# Designing a minibinder against a copper-binding protein

Target, a copper-binding protein: MHTPLRIAGLAASLLCAALPASARDLTKGRTDLPDLVLGDDQGNDYAVSAKDIEMEAGKAYRLRITAKGQKEYKFFAPEFFRGVWMNQIIVNHLEVHMAGPPHHLEFDDQGTMEVEFVTVRAGEFPWFVQGLESRGMTGRFIVK

Starting binder: QPPKRDLEWDEDGNLILYVDGELTEVLKAENGRPAPEKAIEFFRRNGMDEAADSQEAWVRRQRQ

Structure prediction before any mutation:
Amino acid sequence: MHTPLRIAGLAASLLCAALPASARDLTKGRTDLPDLVLGDDQGNDYAVSAKDIEMEAGKAYRLRITAKGQKEYKFFAPEFFRGVWMNQIIVNHLEVHMAGPPHHLEFDDQGTMEVEFVTVRAGEFPWFVQGLESRGMTGRFIVK
Amino acid sequence: QPPKRDLEWDEDGNLILYVDGELTEVLKAENGRPAPEKAIEFFRRNGMDEAADSQEAWVRRQRQ
């Protein structure tokens, strides 16, 4: 009688597919990208969590950009920002509604800025932290 | 394959869309930017249905 081992397969199978219709209503049609983190909590102010951030054109995204390091971070991606439709930037639950792309995002202290956007222009667009490029604080938004 | 889309923001806050090198739409500014509701229709017309759904949800959240 080997029935107990077959029951173990039941536990893995169907859980995640059936879940939450209500959560989808809050984020319908939007993909939440992994956070882009500048600096770390181990004393490396020049760490980045990722260099390349991949997206599809014509899609809605949210990206959180988080400063964890002790430096001031001037985050630039002007060619990327000009190629998107951007509804808002959120800082501390406060919404800045946009009338065009931002020039840059400036972190004078630790914190998170959330940007919500629709990608329109496909391409590869550099992002960089101004003045810290030689420390490796650069990467690309890749929109396919 | 998605069409090749490009954007231009003019001095009046209008959004100009090009598809495959041809100007196809202008979303005219109202109070300094194109109305977010009109972006829904724009995304739908361009086959960007997930983006349109997201924009609809965002617009609905603004009314709470």

All structures and binding effects described here are computed, not measured.

## L7→A

L7, in the binder's first strand, rests against target G83, V84 and V120, and its backbone hydrogen-bonds to R121. Carrying L7→A, the binder is predicted to bind far more weakly than the starting design, which remains the running best. No reliable bound arrangement emerges. Alanine keeps the backbone groups, so the likely cause is the loss of leucine's nonpolar bulk against the two valines.

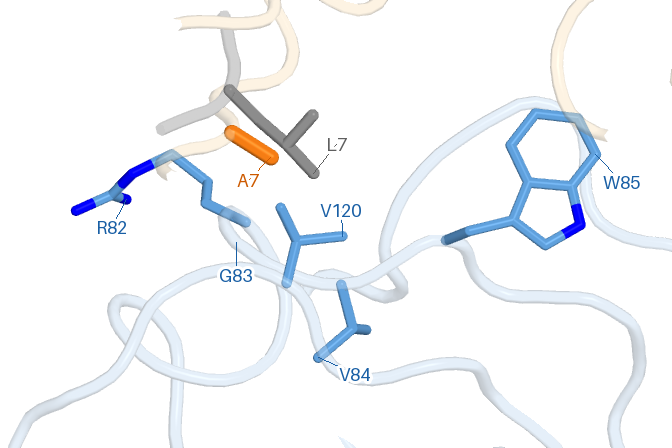
L7→A near target G83, V84 and V120, with the old side chain gray, the new one orange and target residues blue. Dashes in these pictures mark polar contacts in a single prediction; the description keeps to bonds found in a majority of the models.

## W9→K and Q62→A

Binder W9, on the same strand, lies against target W85, G100 and P101, while Q62, in the second helix, touches and hydrogen-bonds to target H97. If the binder takes on W9→K and Q62→A, its engagement will likely be severely impaired. The model cannot place this variant with confidence. A charged lysine is a poor substitute for a ring on a nonpolar surface, and alanine cannot make glutamine's hydrogen bond, so either change could contribute.

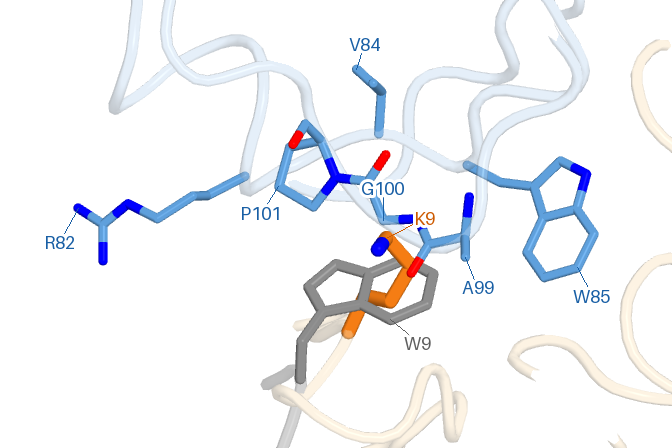
W9→K, laid onto the earlier design's pose, near target W85, G100 and P101.

## F43→M and R61→K

F43, in the binder's first helix, contacts target W85 and V118. R61, in the second, hydrogen-bonds to the backbone of target L26 and forms a salt bridge with E116, close to the like-charged R30. Our model estimates that F43→M with R61→K greatly diminishes binding. M43 reaches the same partners, but K61 holds no lasting contact, and the D53 contact with target K28 and the Q62 hydrogen bond to H97 disappear. Losing arginine's branched hydrogen-bonding head may matter, as may losing the rigid ring at 43.

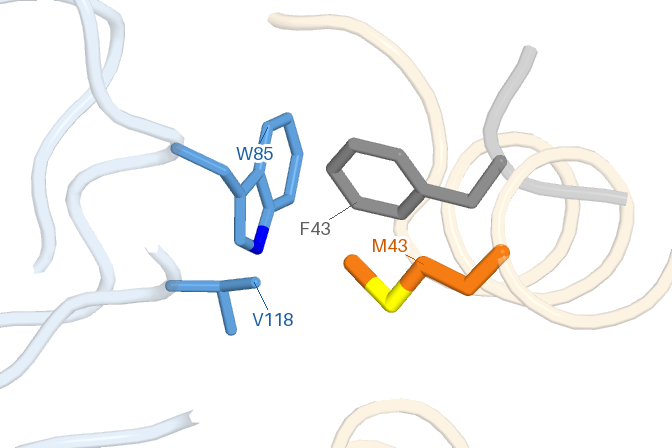
F43→M beside target W85 and V118.

## P34→V and D53→N

Binder P34 sits in a loop against target W85, and D53, in the second helix, leans on target K28. With P34→V and D53→N, predicted binding is weaker than that of the running best. V34 still meets W85, but N53 only grazes target L26. Binder S54 also loses touch with G29, and Q55 loses its hydrogen bond to W85. This suggests a shift of the second helix, though the pair cannot show which change causes it.

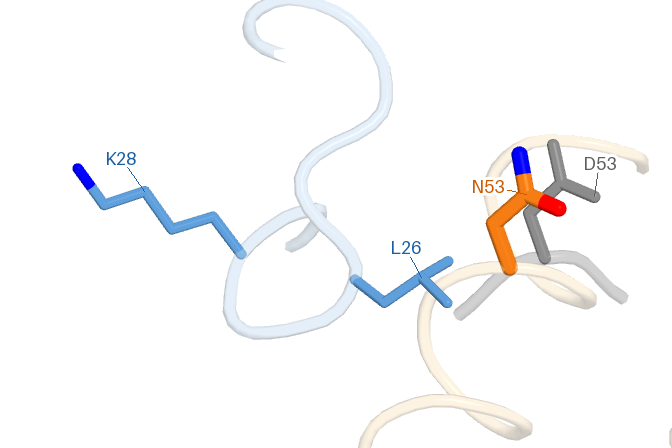
D53→N near target L26 and K28.

## W9→T

This variant changes only W9, the binder's ring against target W85, G100 and P101. If the binder takes on W9→T, its engagement will likely suffer greatly. T9 merely brushes target R82. Although binder R33 finds new contacts at W85 and M86, the first strand loosens: R5 leaves V120, and L7 loses G83 and its backbone bond to R121. The large ring probably anchors the whole strand, which would also fit the result with lysine here.

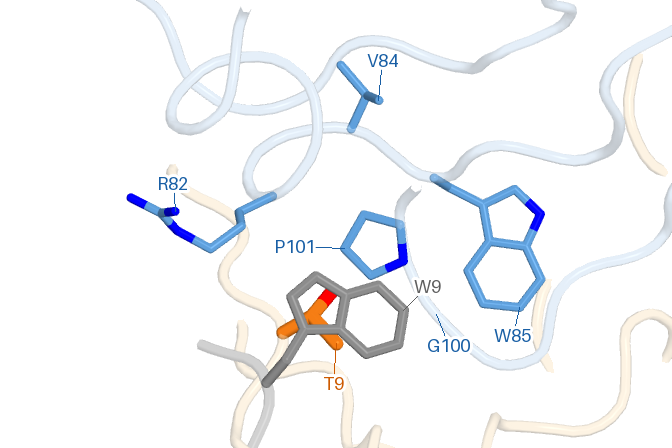
W9→T near target R82, W85, G100 and P101.

## D6→E

D6, in the binder's first strand, lies against target R121 and forms a salt bridge with it. Our model estimates that D6→E diminishes binding. E6 still touches R121, but the salt bridge is gone. The charge is the same, so the extra methylene probably carries the carboxylate out of position.

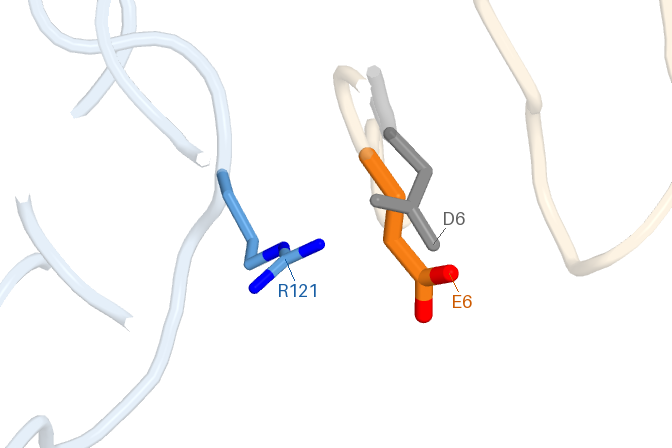
D6→E beside target R121.

## D53→N

Here binder D53, which rests on target K28, changes alone. Carrying D53→N, the binder is predicted to be impaired relative to the running best. N53 has no persistent partner, and S54 again loses target G29. This change is enough to produce a setback like the one seen alongside P34→V. A negative charge may help hold the helix near K28, although no salt bridge is modelled there.

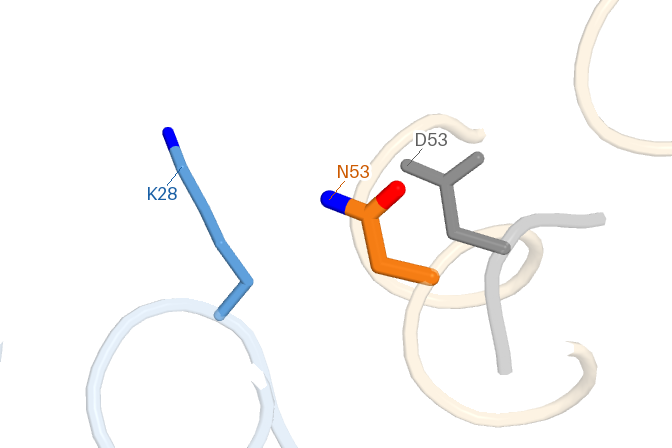
D53→N near target K28.

## Q55→K and Q62→D

Both glutamines belong to the binder's second helix: Q55 hydrogen-bonds to target W85 and N87, and Q62 to H97. If the binder takes on Q55→K and Q62→D, its engagement will likely be much weaker. No dependable complex is predicted. An amide can both donate and accept hydrogen bonds, whereas lysine only donates and the shorter aspartate only accepts. Either mismatch, or the added charges, could be responsible.

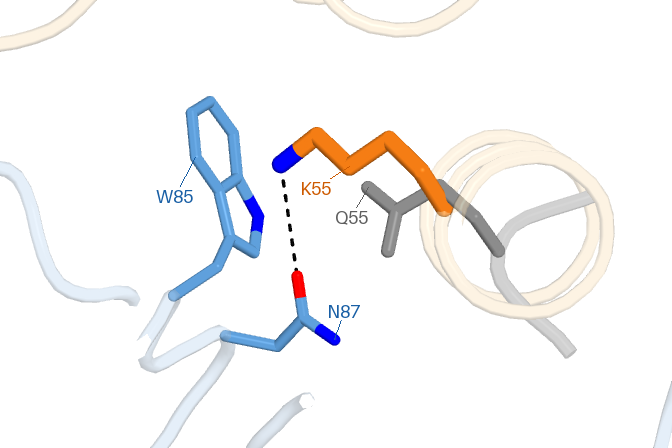
Q55→K near target W85 and N87.

## S54→Y

S54, in the binder's second helix, touches target G29 and makes a backbone hydrogen bond with K28. Our model estimates that S54→Y boosts binding, and this variant becomes the running best. Y54 spreads across target G29, R30, A60 and V118 and hydrogen-bonds to N87 and E116, while the backbone bond to K28 and the Q55 bond to W85 are lost. Tyrosine seems to fill space that serine leaves empty, with its ring on nonpolar surface and its hydroxyl among polar partners.

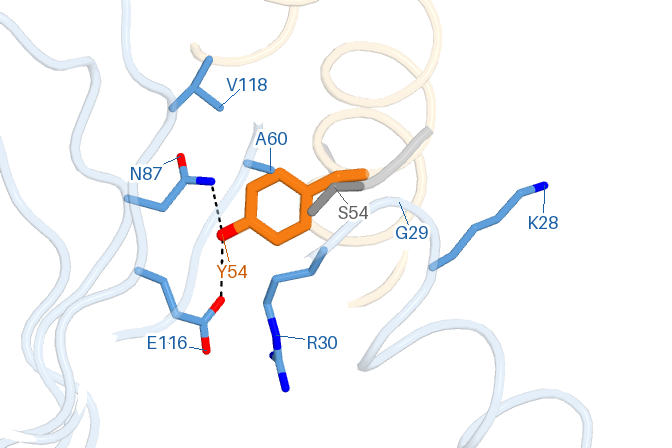
S54→Y among target G29, R30, A60, N87, E116 and V118.

## W58→Y

Binder W58, a helical turn beyond Y54, covers target N87, Q88 and H97 and hydrogen-bonds to Q88. Carrying W58→Y, the binder is predicted to bind less well than the running best. Y58 keeps N87 and Q88, including the hydrogen bond, but no longer reaches H97. Binder R61 gains a salt bridge with target E116, while D53 leaves K28. In this background, the smaller ring's reduced coverage may outweigh the gain.

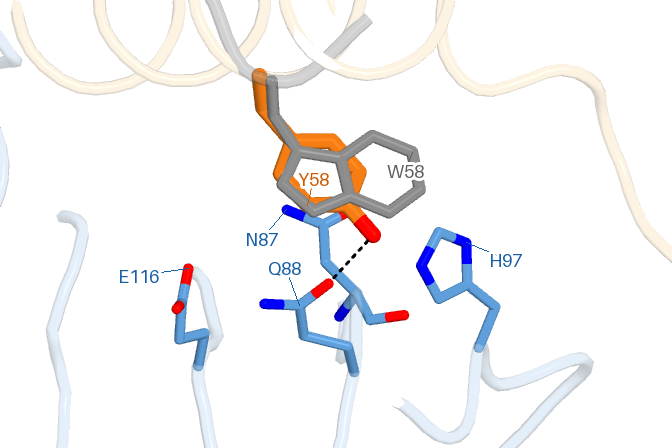
W58→Y near target N87, Q88, H97 and E116.

## E41→A

E41, in the binder's first helix, has no lasting contact with the target. If the binder takes on E41→A, its engagement will likely be about the same, and the change is not carried forward. A41 is equally uninvolved. Alanine suits a helix, and the lost charge appears to matter little.

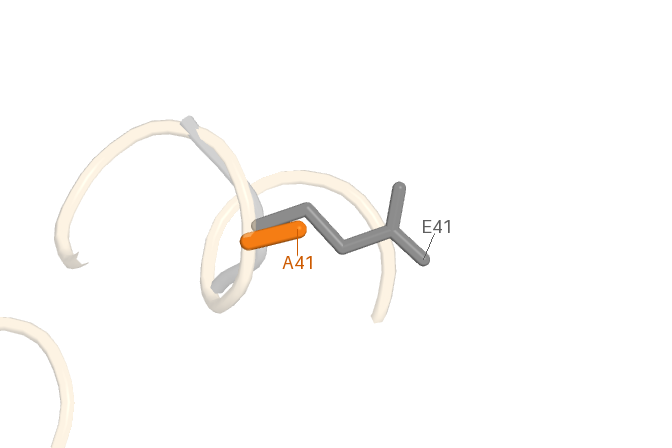
E41→A, with no target residue close enough to be drawn.

## A35→P and W58→Y

Binder A35, in a loop, skims target W85, and W58 lies across N87, Q88 and H97. Our model estimates that A35→P with W58→Y diminishes binding. P35 skims W85 much as alanine does, Y58 again misses H97, and binder Y54 loses both V118 and its hydrogen bond to N87. The outcome resembles that of W58→Y alone, so there is no need to blame the proline.

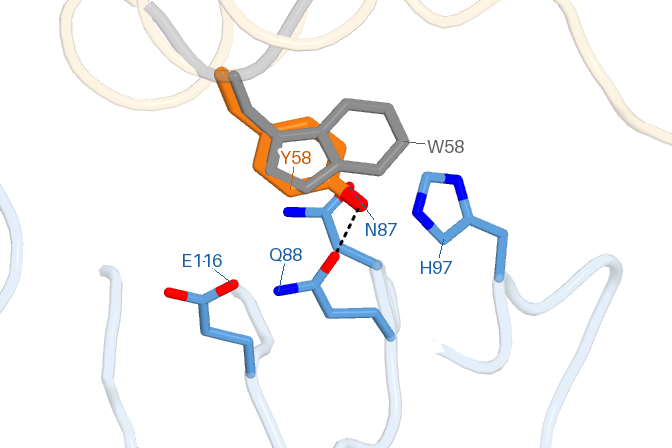
W58→Y, in the variant with A35→P, near target N87, Q88 and H97.

## W58→L

This variant puts an aliphatic side chain where binder W58 meets target N87, Q88 and H97. Carrying W58→L, the binder is predicted to fall far below the running best. L58 retains only N87. Binder Q55 regains its bond to W85, but D53 leaves K28 and Y54 loses V118 and its bond to N87. Leucine has neither a flat face nor a hydrogen-bonding group, which may explain why it fares worse than tyrosine on this polar patch.

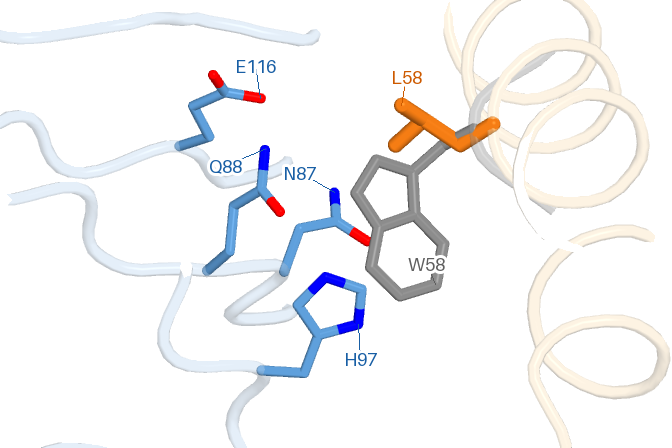
W58→L near target N87, Q88 and H97.

## L27→V

L27, in the binder's third strand, makes no regular contact with the target. If the binder takes on L27→V, its engagement will likely be impaired. V27 makes none either, so the contacts do not explain the result. The shorter side chain might disturb the binder's own core.

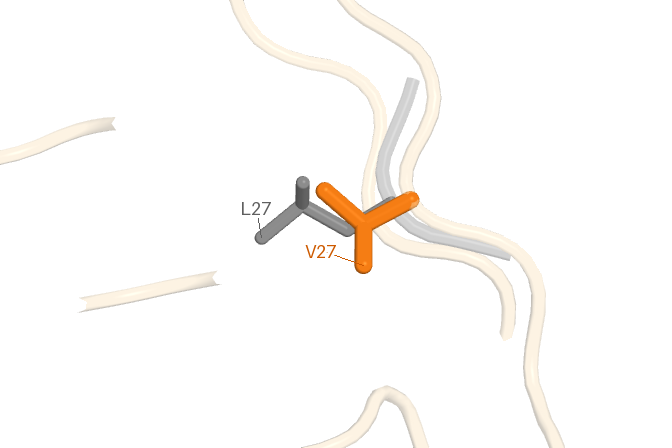
L27→V, with no target residue near enough to be drawn.

## M48→V and R61→Y

Binder M48, in the loop between the helices, rests on target G58, while R61 now only brushes target D25, L26 and E116. Our model estimates that M48→V with R61→Y sharply diminishes binding. The variant settles into no trustworthy position. Valine may be too short to reach G58, and tyrosine removes a positive charge near acidic residues, but these effects cannot be separated.

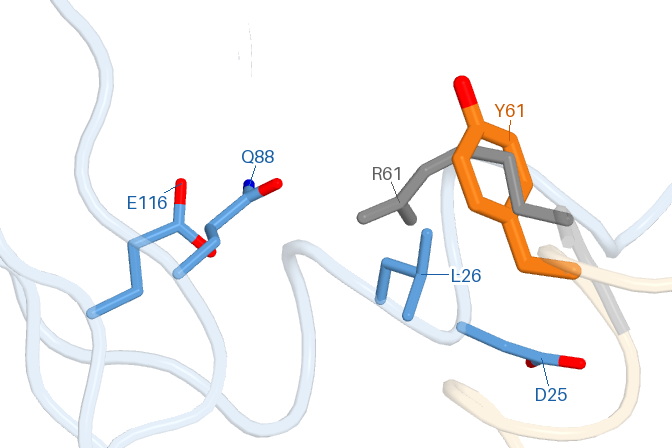
R61→Y near target D25, L26 and E116.

## L15→F and E50→M

L15, in the binder's second strand, contacts target W85, and E50, in the second helix, forms a salt bridge with target K59. With L15→F and E50→M, the binder is predicted to be weaker than the running best. F15 still meets W85, M50 only grazes G29 and K59, and binder D6 sits less closely against R121. The lost salt bridge is a plausible cause, though crowding by the larger ring could also contribute.

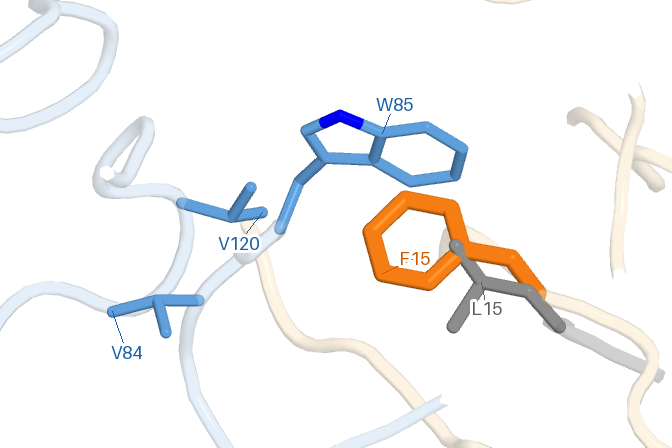
L15→F near target V84, W85 and V120.

## A39→Q and A51→L

Binder A39, in the first helix, touches target W85, and A51, in the second, touches V118. If the binder takes on A39→Q and A51→L, its engagement will likely be heavily impaired. The model finds no convincing way to dock it. Both alanines already meet the target with just a methyl group, so one or both larger side chains probably push the helices away.

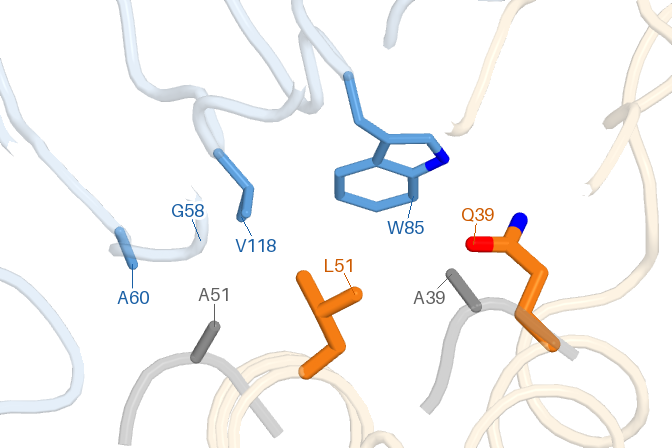
A51→L and A39→Q near target G58, A60, W85 and V118.

## E25→D and W58→Y

E25, in the binder's third strand, has no stable target contact, while W58 covers target N87, Q88 and H97. Our model estimates that E25→D with W58→Y boosts binding, and both changes enter the running best.

Binder D25 stays clear of the target. Y58 keeps N87 and Q88 and now touches E116 in place of H97. Y54 also closes on E116, E50 settles against K59, and Q55 recovers its bond to W85, although D53 leaves K28. Because W58→Y alone is predicted to weaken this same background, the benefit seems to depend on E25→D, perhaps through a small adjustment of the fold. The contacts do not reveal how, and E25→D is not tested alone.

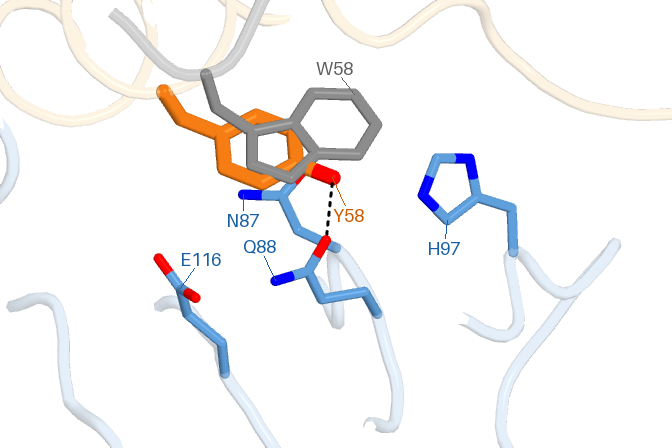
W58→Y, in the variant with E25→D, near target N87, Q88, H97 and E116.

## A35→P

Binder A35 makes only glancing contact with target W85 from its loop. Carrying A35→P, the binder is essentially unchanged in predicted binding, and the running best stands. P35 has no consistent target contact, and Y58 loses touch with E116. The loop appears to tolerate proline without benefiting from it.

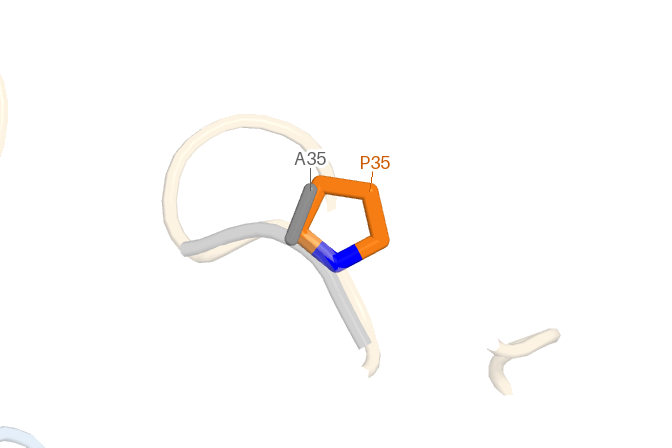
A35→P, with no target residue within drawing range.

## The final design and what the target favors

The best design overall carries E25→D, S54→Y and W58→Y. It is predicted to bind far better than the starting design, with a confidently modelled interface.

Final binder: QPPKRDLEWDEDGNLILYVDGELTDVLKAENGRPAPEKAIEFFRRNGMDEAADYQEAYVRRQRQ

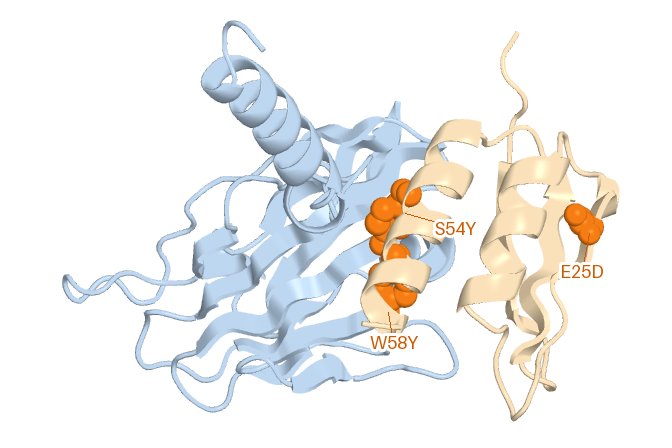
The final complex, with the target pale blue, the binder pale orange and the side chains that differ from the start as orange spheres.

The predictions favor a nonpolar cradle around target W85, formed by binder W9, L15, L27, P34, A39 and F43, with L7 covering nearby V84 and V120. Position 9 does best with its large ring and position 7 with leucine's bulk. L27 is worth keeping, and small residues look safest at 39 and 51, though those two are changed only together.

Along the second helix, the predictions favor aromatics that can also hydrogen-bond. Tyrosine at 54, reaching target N87 and E116, gives the only gain from a single change. Position 58 suits tryptophan, or tyrosine when paired with binder D25. Glutamines at 55 and 62 supply further hydrogen bonds, with Q62 reaching target Q88 and E95 in the final design.

The favored charge pairs are binder D6 with target R121, E50 with K59, and R61 with E116, although only the first is tested alone. The predictions argue against shrinking 7 or 9, placing leucine at 58, lengthening D6, or neutralizing D53, at least while serine occupies 54. Positions 35 and 41 tolerate the changes tried and appear to leave the most freedom.